The binder covered a surface of the DUF2442 domain-containing protein from Bacillota that comprised an exposed β-strand, the chain's N-terminus and a hydrophobic stretch of its C-terminal helix. All structures and effects described here came from computational prediction, and none was measured.

Target sequence: MRILKVTPNDDYSILIEFEGGDNILFNMQRLVNTIRYSSLKDIERFKNIRIEDKTIFWQEVDSSKENMMPIMLTLDNILFALRD

Starting sequence of the 87-residue minibinder: QIKIKESDAREIRRLEAPFDGLPLKVEIYTEGGEMEVEVESKINDIIVIGTILIEDVDEDEDKEKIIEKLVEKAVKRFYKFVKKLLQ

Predicted starting complex, target first:
Amino acid sequence: MRILKVTPNDDYSILIEFEGGDNILFNMQRLVNTIRYSSLKDIERFKNIRIEDKTIFWQEVDSSKENMMPIMLTLDNILFALRD
Amino acid sequence: QIKIKESDAREIRRLEAPFDGLPLKVEIYTEGGEMEVEVESKINDIIVIGTILIEDVDEDEDKEKIIEKLVEKAVKRFYKFVKKLLQ
Repeated sequence: MRILKVTPNDDYSILIEFEGGDNILFNMQRLVNTIRYSSLKDIERFKNIRIEDKTIFWQEVDSSKENMMPIMLTLDNILFALRD
Repeated sequence: QIKIKESDAREIRRLEAPFDGLPLKVEIYTEGGEMEVEVESKINDIIVIGTILIEDVDEDEDKEKIIEKLVEKAVKRFYKFVKKLLQ
């Protein structure tokens, strides 16, 4: 199962499109309100997504902070909600 | 709401029915010779969405039977996708 594209939306959701045409819409509003992911409340950063294999990265938009640790979330992290 | 664009769809039908224990929402969009079925289920913060598009549907004859078969196919395909996600 392969991720083709991840599209961030203004409501702090991301649309994950898979090979074969199926999708997942993940609502991240709860997550951006936790300490670990609170930097993603900055909508410019939330929209600065890169994908590597099954991992989603949110990079800093400010080049003066480029050495900060990226915020990341794996597909397995996201899918954990389906297993409850 | 996972709604339909306002004027791009000619006919919209919404079916909500549990199937194999998941609450499913099925929407059917028809326009011209195209028919699209979207199946989705909301599970916590995730909405899982499966879509089937069929083109060149004959104007026609028993649209209700075509829709019924397409919905069955879309739901089966959706459950296969959910099963893969849970692997």

In the starting model, binder residues Asp45, Ile47 and Ile49 formed backbone hydrogen bonds with target Asn27, Leu25 and Asn23, respectively, pairing the binder's fourth strand with the target's sheet. The binder's helix lay alongside, reaching from target Gly20 and Asp22 to Leu82. Each mutant was built from, and compared with, the best design up to that point, termed the parent.

The predicted verdict on K84E was essentially unchanged binding. Lys84, in the binder's helix, had rested against target Met1, and glutamate did the same. Reversing the charge made little difference, which suggested that the contact relied on the aliphatic stem common to both side chains. The change was not retained.

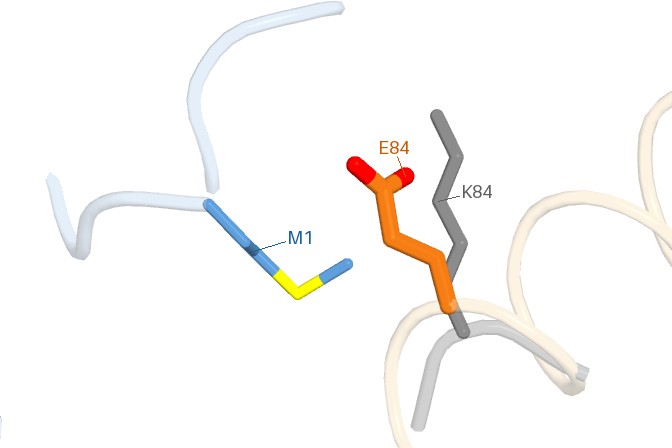
K84E beside target Met1, with the old side chain in gray, the new one in orange and target residues in blue. Throughout, dashed lines are the polar contacts of just the one model drawn; the discussion ignores those that don't recur across predictions.

In the comparison of I43G with the parent, predicted binding favored the parent by a wide margin. Ile43, in the binder's third strand, had leaned on target Leu82, whereas the glycine mutant could not be placed reliably on the target. Glycine offers no side chain to cover a leucine and is a poor strand former, so both the contact and the local fold may have suffered.

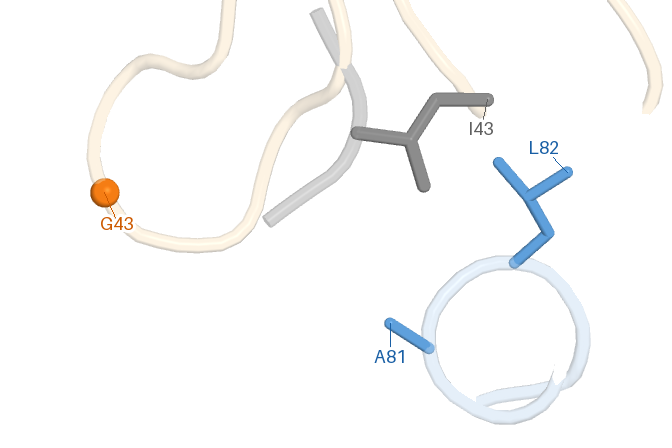
I43G near target Ala81 and Leu82, with the mutant overlaid on the parent's pose.

Introducing L85V was expected to make binding much weaker. From the binder's helix, Leu85 had reached into a hydrophobic cluster formed by target Met1, Ile24, Leu79 and Leu82. With valine, the model gave no dependable binding geometry. The shorter, β-branched side chain probably could not fill the same space, and it is also less suited to a helix.

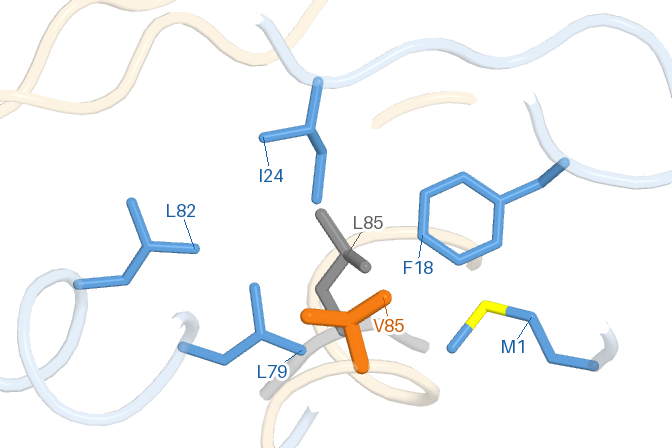
L85V among target Met1, Phe18, Ile24, Leu79 and Leu82.

In a word, the prediction for L85M was worse, and markedly so. Methionine is hydrophobic and long enough to reach the target residues that Leu85 had touched, yet the arrangement of this complex was also uncertain. Together with the valine result, this implied that the cluster called for leucine's particular shape, which a flexible, unbranched chain did not reproduce.

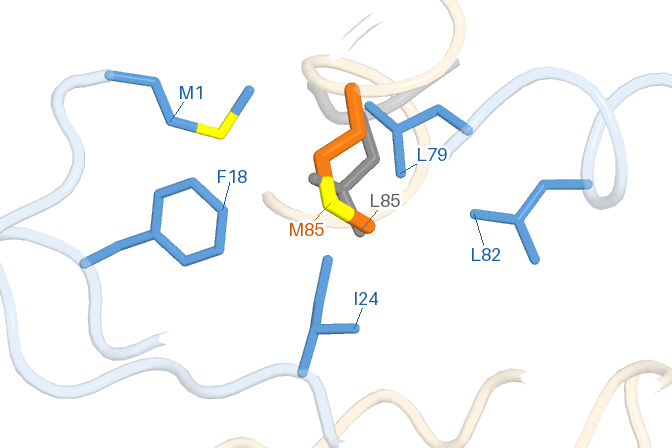
L85M among target Met1, Phe18, Ile24, Leu79 and Leu82.

The binder was next altered by N44D/L85Y, and its modelled grip on the target loosened sharply. In the parent, loop residue Asn44 had hydrogen bonded to the backbone of target Ala81 and Leu85 had occupied the hydrophobic cluster, but the mutant had no well-defined placement. Aspartate lacks asparagine's side-chain hydrogen bond donor, and tyrosine may have been too bulky and polar for the cluster. The effects could not be separated, although the earlier substitutions at position 85 made tyrosine a plausible cause.

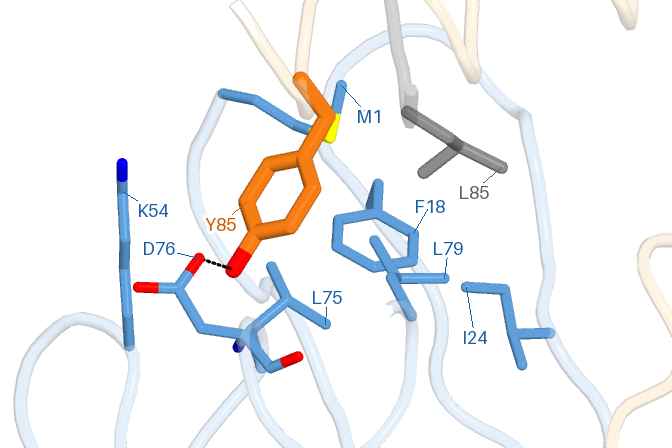
L85Y, from N44D/L85Y, with target residues including Met1, Phe18, Ile24, Leu75 and Leu79.

Against the target, the D45E mutant was predicted to perform worse than the parent. Asp45, in the loop leading into the binder's fourth strand, had touched target Phe26 and Asn27 and formed a salt bridge with Arg30. Glutamate kept the salt bridge, the Phe26 contact and the backbone bond to Asn27, but its packing shifted from Asn27 to Arg30. The extra methylene apparently fitted this corner less well, even with the charge preserved.

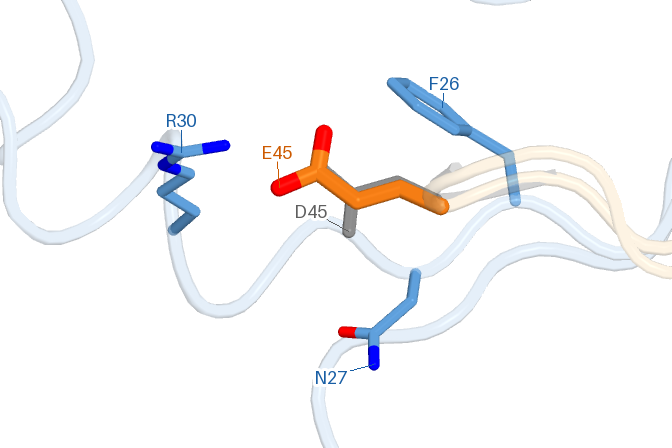
D45E beside target Phe26, Asn27 and Arg30.

For I49E/R77I, the computed verdict was greatly reduced binding. Binder Ile49 had lain against target Asn23 within the strand pairing, while Arg77, in the binder's helix, had formed a salt bridge with target Asp22 and a hydrogen bond to the Gly20 backbone. The mutant could not be docked with any certainty. Isoleucine can make neither of the arginine's polar interactions, and glutamate put a negative charge in the neighborhood of target Asp22, so either change or both may have been responsible.

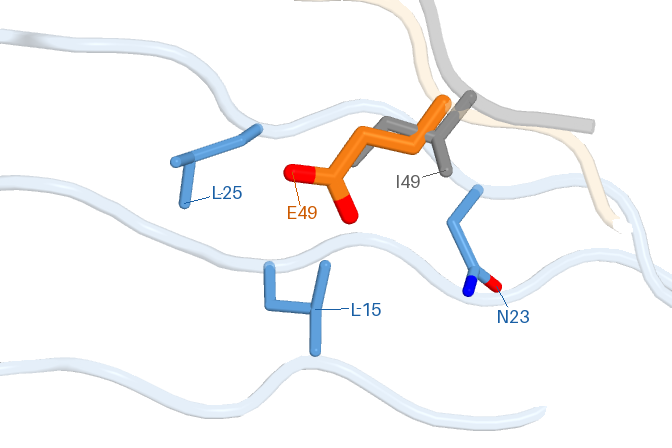
I49E, from I49E/R77I, near target Leu15, Asn23 and Leu25.

Between I43L and the parent, the predicted advantage in binding lay with the parent. Leucine still touched target Leu82, but the neighboring binder residue Asn44 lost its hydrogen bond to the target's Ala81 backbone. Isoleucine's β-branch may have held the end of the strand in a shape that positioned Asn44. This reading was consistent with the larger loss for glycine, which lacked both the branch and the hydrophobic bulk.

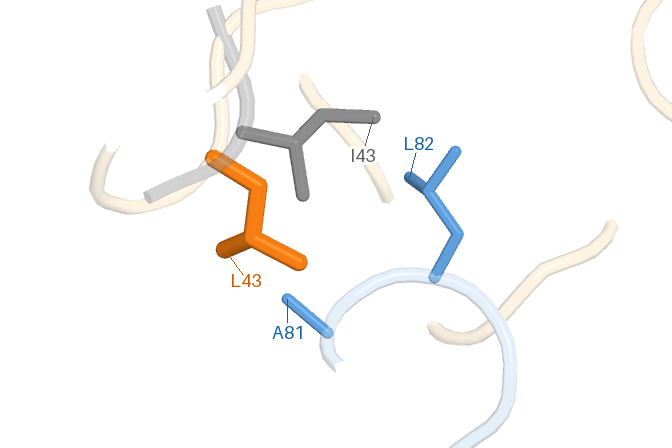
I43L beside target Ala81 and Leu82.

Adding I46V/V82Y to the binder was expected to make binding tighter. In the fourth strand, Ile46 had contacted target Phe26, Ile78, Ala81 and Leu82, and the smaller valine kept only Phe26 and Leu82. In the binder's helix, Val82 had made no persistent target contact, whereas Tyr82 grazed target Leu82. Binder Thr51 also gained a backbone hydrogen bond to target Asp22.

A smaller strand residue and a larger helix residue may together have let the binder settle more favorably along the target's strand. Neither change was tested alone, so neither could be given the credit. Both were carried forward in the new parent.

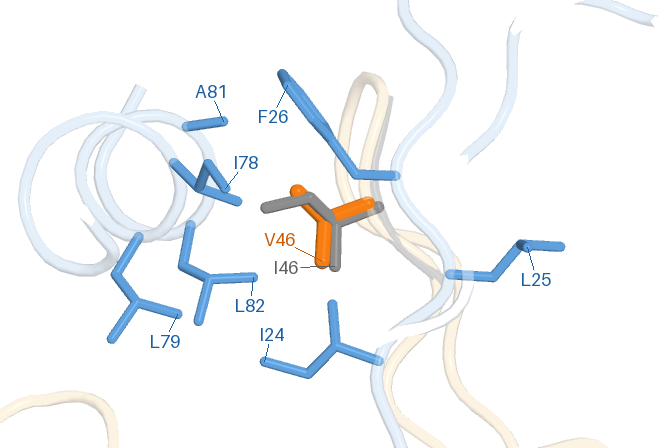
I46V, from I46V/V82Y, with target residues including Phe26, Ile78, Ala81 and Leu82.

The predicted effect of K3L was best summed up as neutral. Position 3 lay in the binder's N-terminal loop, where neither lysine nor leucine held a lasting contact with the target. The added hydrophobic surface apparently had no partner there, and the parent was kept.

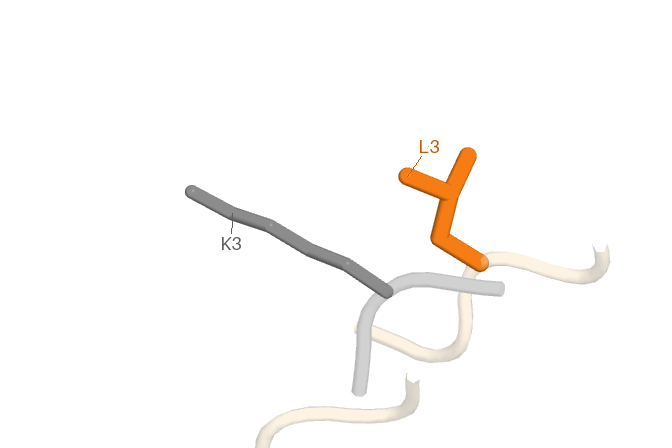
K3L, with no target residue near enough to be shown.

When the binder was altered by Q1S/K3L, its computed hold on the target stayed about as it was. Both positions in the N-terminal loop lacked stable target contacts before and after the changes. The backbone hydrogen bond from binder Thr51 to target Asp22 disappeared without an evident penalty, suggesting that this bond alone did not account for the gain with I46V/V82Y.

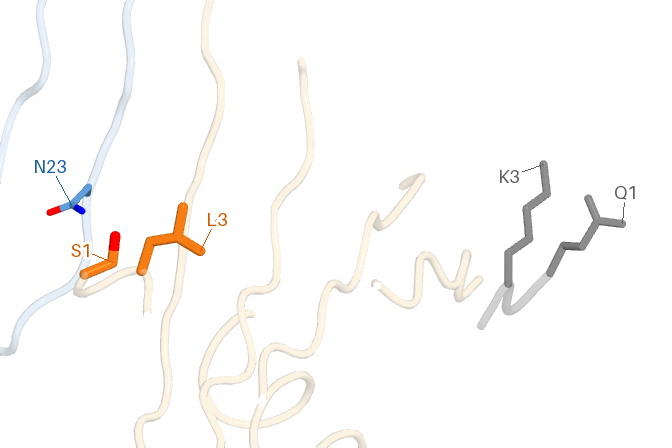
Q1S/K3L and target Asn23, with the parent overlaid on the mutant's pose.

The Q1S/E38Q mutant performed on par with the parent in the prediction. Gln1 at the binder's terminus and Glu38 in its third strand did not engage the target, and neither did their replacements. Shortening one polar side chain and neutralizing another left the interface much as before, and neither change was kept.

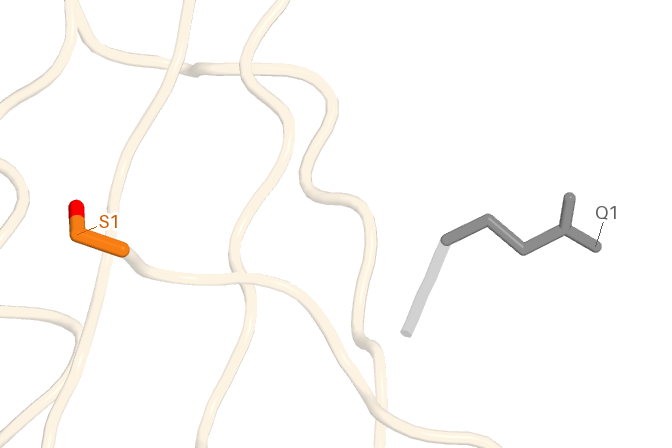
Q1S, from Q1S/E38Q, with the parent overlaid on the mutant's pose and no target residue within range.

The modelled verdict on V48I was no appreciable change in binding. Val48, in the binder's fourth strand, touched target Leu82, as did isoleucine. Elsewhere, binder Thr51 lost its bond to target Asp22 and binder Leu86 lost contact with target Leu82. The position seemed to accept either β-branched residue, with the extra methyl group bringing no net benefit.

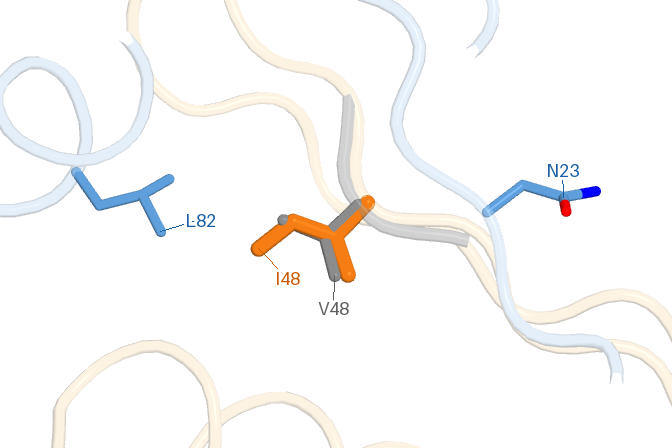
V48I near target Asn23 and Leu82.

I49Y versus the parent was a tie in predicted binding. Tyrosine preserved both the backbone bond and the side-chain contact that binder Ile49 had made with target Asn23, and it also reached target Leu15. However, binder Thr51 no longer bonded to target Asp22, and binder Leu85 no longer touched target Leu82. These gains and losses may have offset each other. Position 49 thus had room for an aromatic ring, although this did not establish whether glutamate alone would have been tolerated.

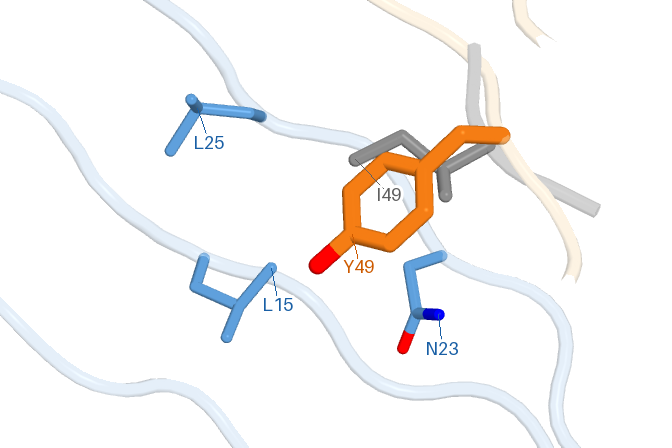
I49Y beside target Leu15, Asn23 and Leu25.

Introducing I54K was predicted to tighten binding. Position 54, in the binder's fifth strand, made no sustained target contact as either isoleucine or lysine. The only contact gained was between binder Thr51 and target Gly21. An indirect effect on the nearby loop was possible, but the contacts did not explain the improvement. The change was carried forward, and this mutant became the parent.

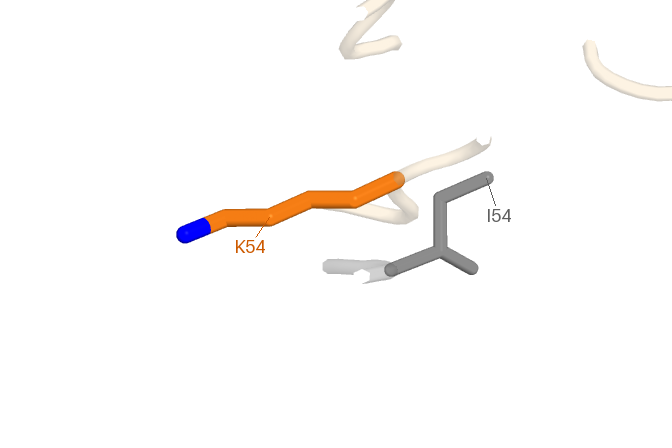
I54K, with no target residue close enough to appear.

In a word, the computed outcome of I2M/I47S was neutral. Position 2, in the binder's N-terminal loop, stayed clear of the target with either residue. At position 47, serine gave up isoleucine's side-chain contact with target Leu25 but kept the backbone hydrogen bond to it. This part of the strand pairing therefore appeared to depend mainly on the main chain. The parent was retained.

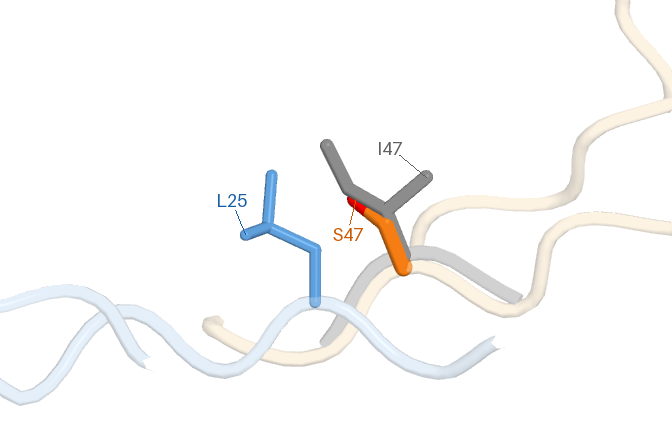
I47S, from I2M/I47S, beside target Leu25.

The binder was then altered by V46P, which greatly loosened its predicted grip. Val46 had sat against target Phe26 and Leu82, and with proline no reliable complex emerged. Proline lacks a backbone amide hydrogen and restricts the main chain, so it probably distorted the strand between binder Asp45 and Ile47, both of which bonded to the target's backbone. Isoleucine and valine, by contrast, both favor an extended strand.

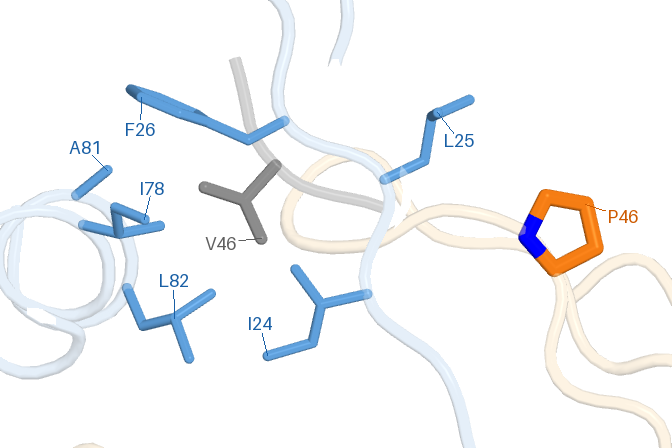
V46P overlaid on the parent's pose, with target residues including Leu25, Phe26, Ile78 and Leu82.

Against the target, the E38Q mutant was predicted to perform about as well as the parent. Neither glutamate nor glutamine at this position in the binder's third strand formed a steady target contact. As in Q1S/E38Q, removing the charge seemed immaterial to the interface, and the change was not adopted.

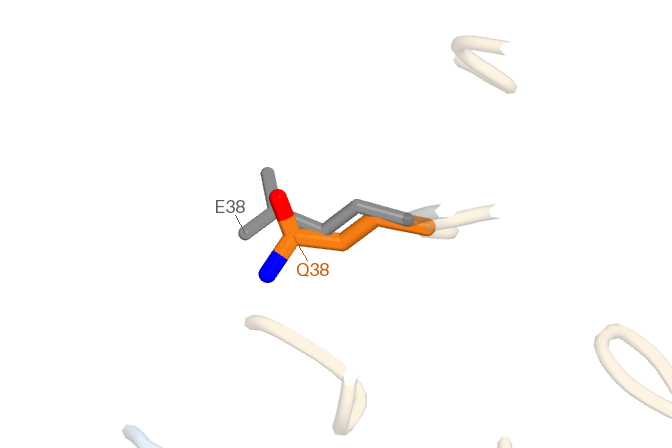
E38Q, with no target residue near enough to be drawn.

The best design overall was I46V/I54K/V82Y. Its predicted binding was far better than that of the starting design, and its interface was modelled with confidence.

Final sequence: QIKIKESDAREIRRLEAPFDGLPLKVEIYTEGGEMEVEVESKINDVIVIGTILKEDVDEDEDKEKIIEKLVEKAVKRFYKFYKKLLQ

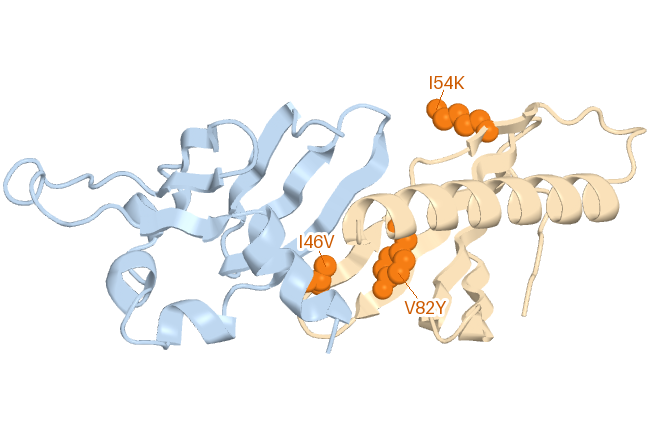
The final complex, with the target in pale blue, the binder in pale orange and the side chains that differ from the start as orange spheres.

Taken together, the predictions favored a binder with an undistorted strand whose positions 45, 47 and 49 paired through the backbone with target Asn27, Leu25 and Asn23. Side chains at binder positions 47 and 49 had some latitude, accepting serine and tyrosine, respectively. Aspartate was preferred to glutamate at position 45, even though the salt bridge to target Arg30 was absent from the final model. Positions 46 and 48 suited β-branched hydrophobic residues facing target Leu82 and, for position 46, Phe26.

The hydrophobic contacts were more selective at binder Leu85, set against target Met1, Ile24 and Leu79, and at binder Ile43, against target Leu82. The best design also kept Phe81 against target Met1, Phe18 and Asp22, Asn44 bonded to target Ala81, and Arg77 engaged with target Gly20 and Asp22, although none of these was tested in isolation. The predictions favored Val46 with Tyr82 as a pair, and lysine at position 54, while the changes tried at binder positions 1 to 3, 38 and 84 mattered little. They argued against proline in the pairing strand, glycine or leucine at position 43, the combination of an acidic residue at 49 with loss of Arg77, and exchanging Leu85 even for another hydrophobic side chain.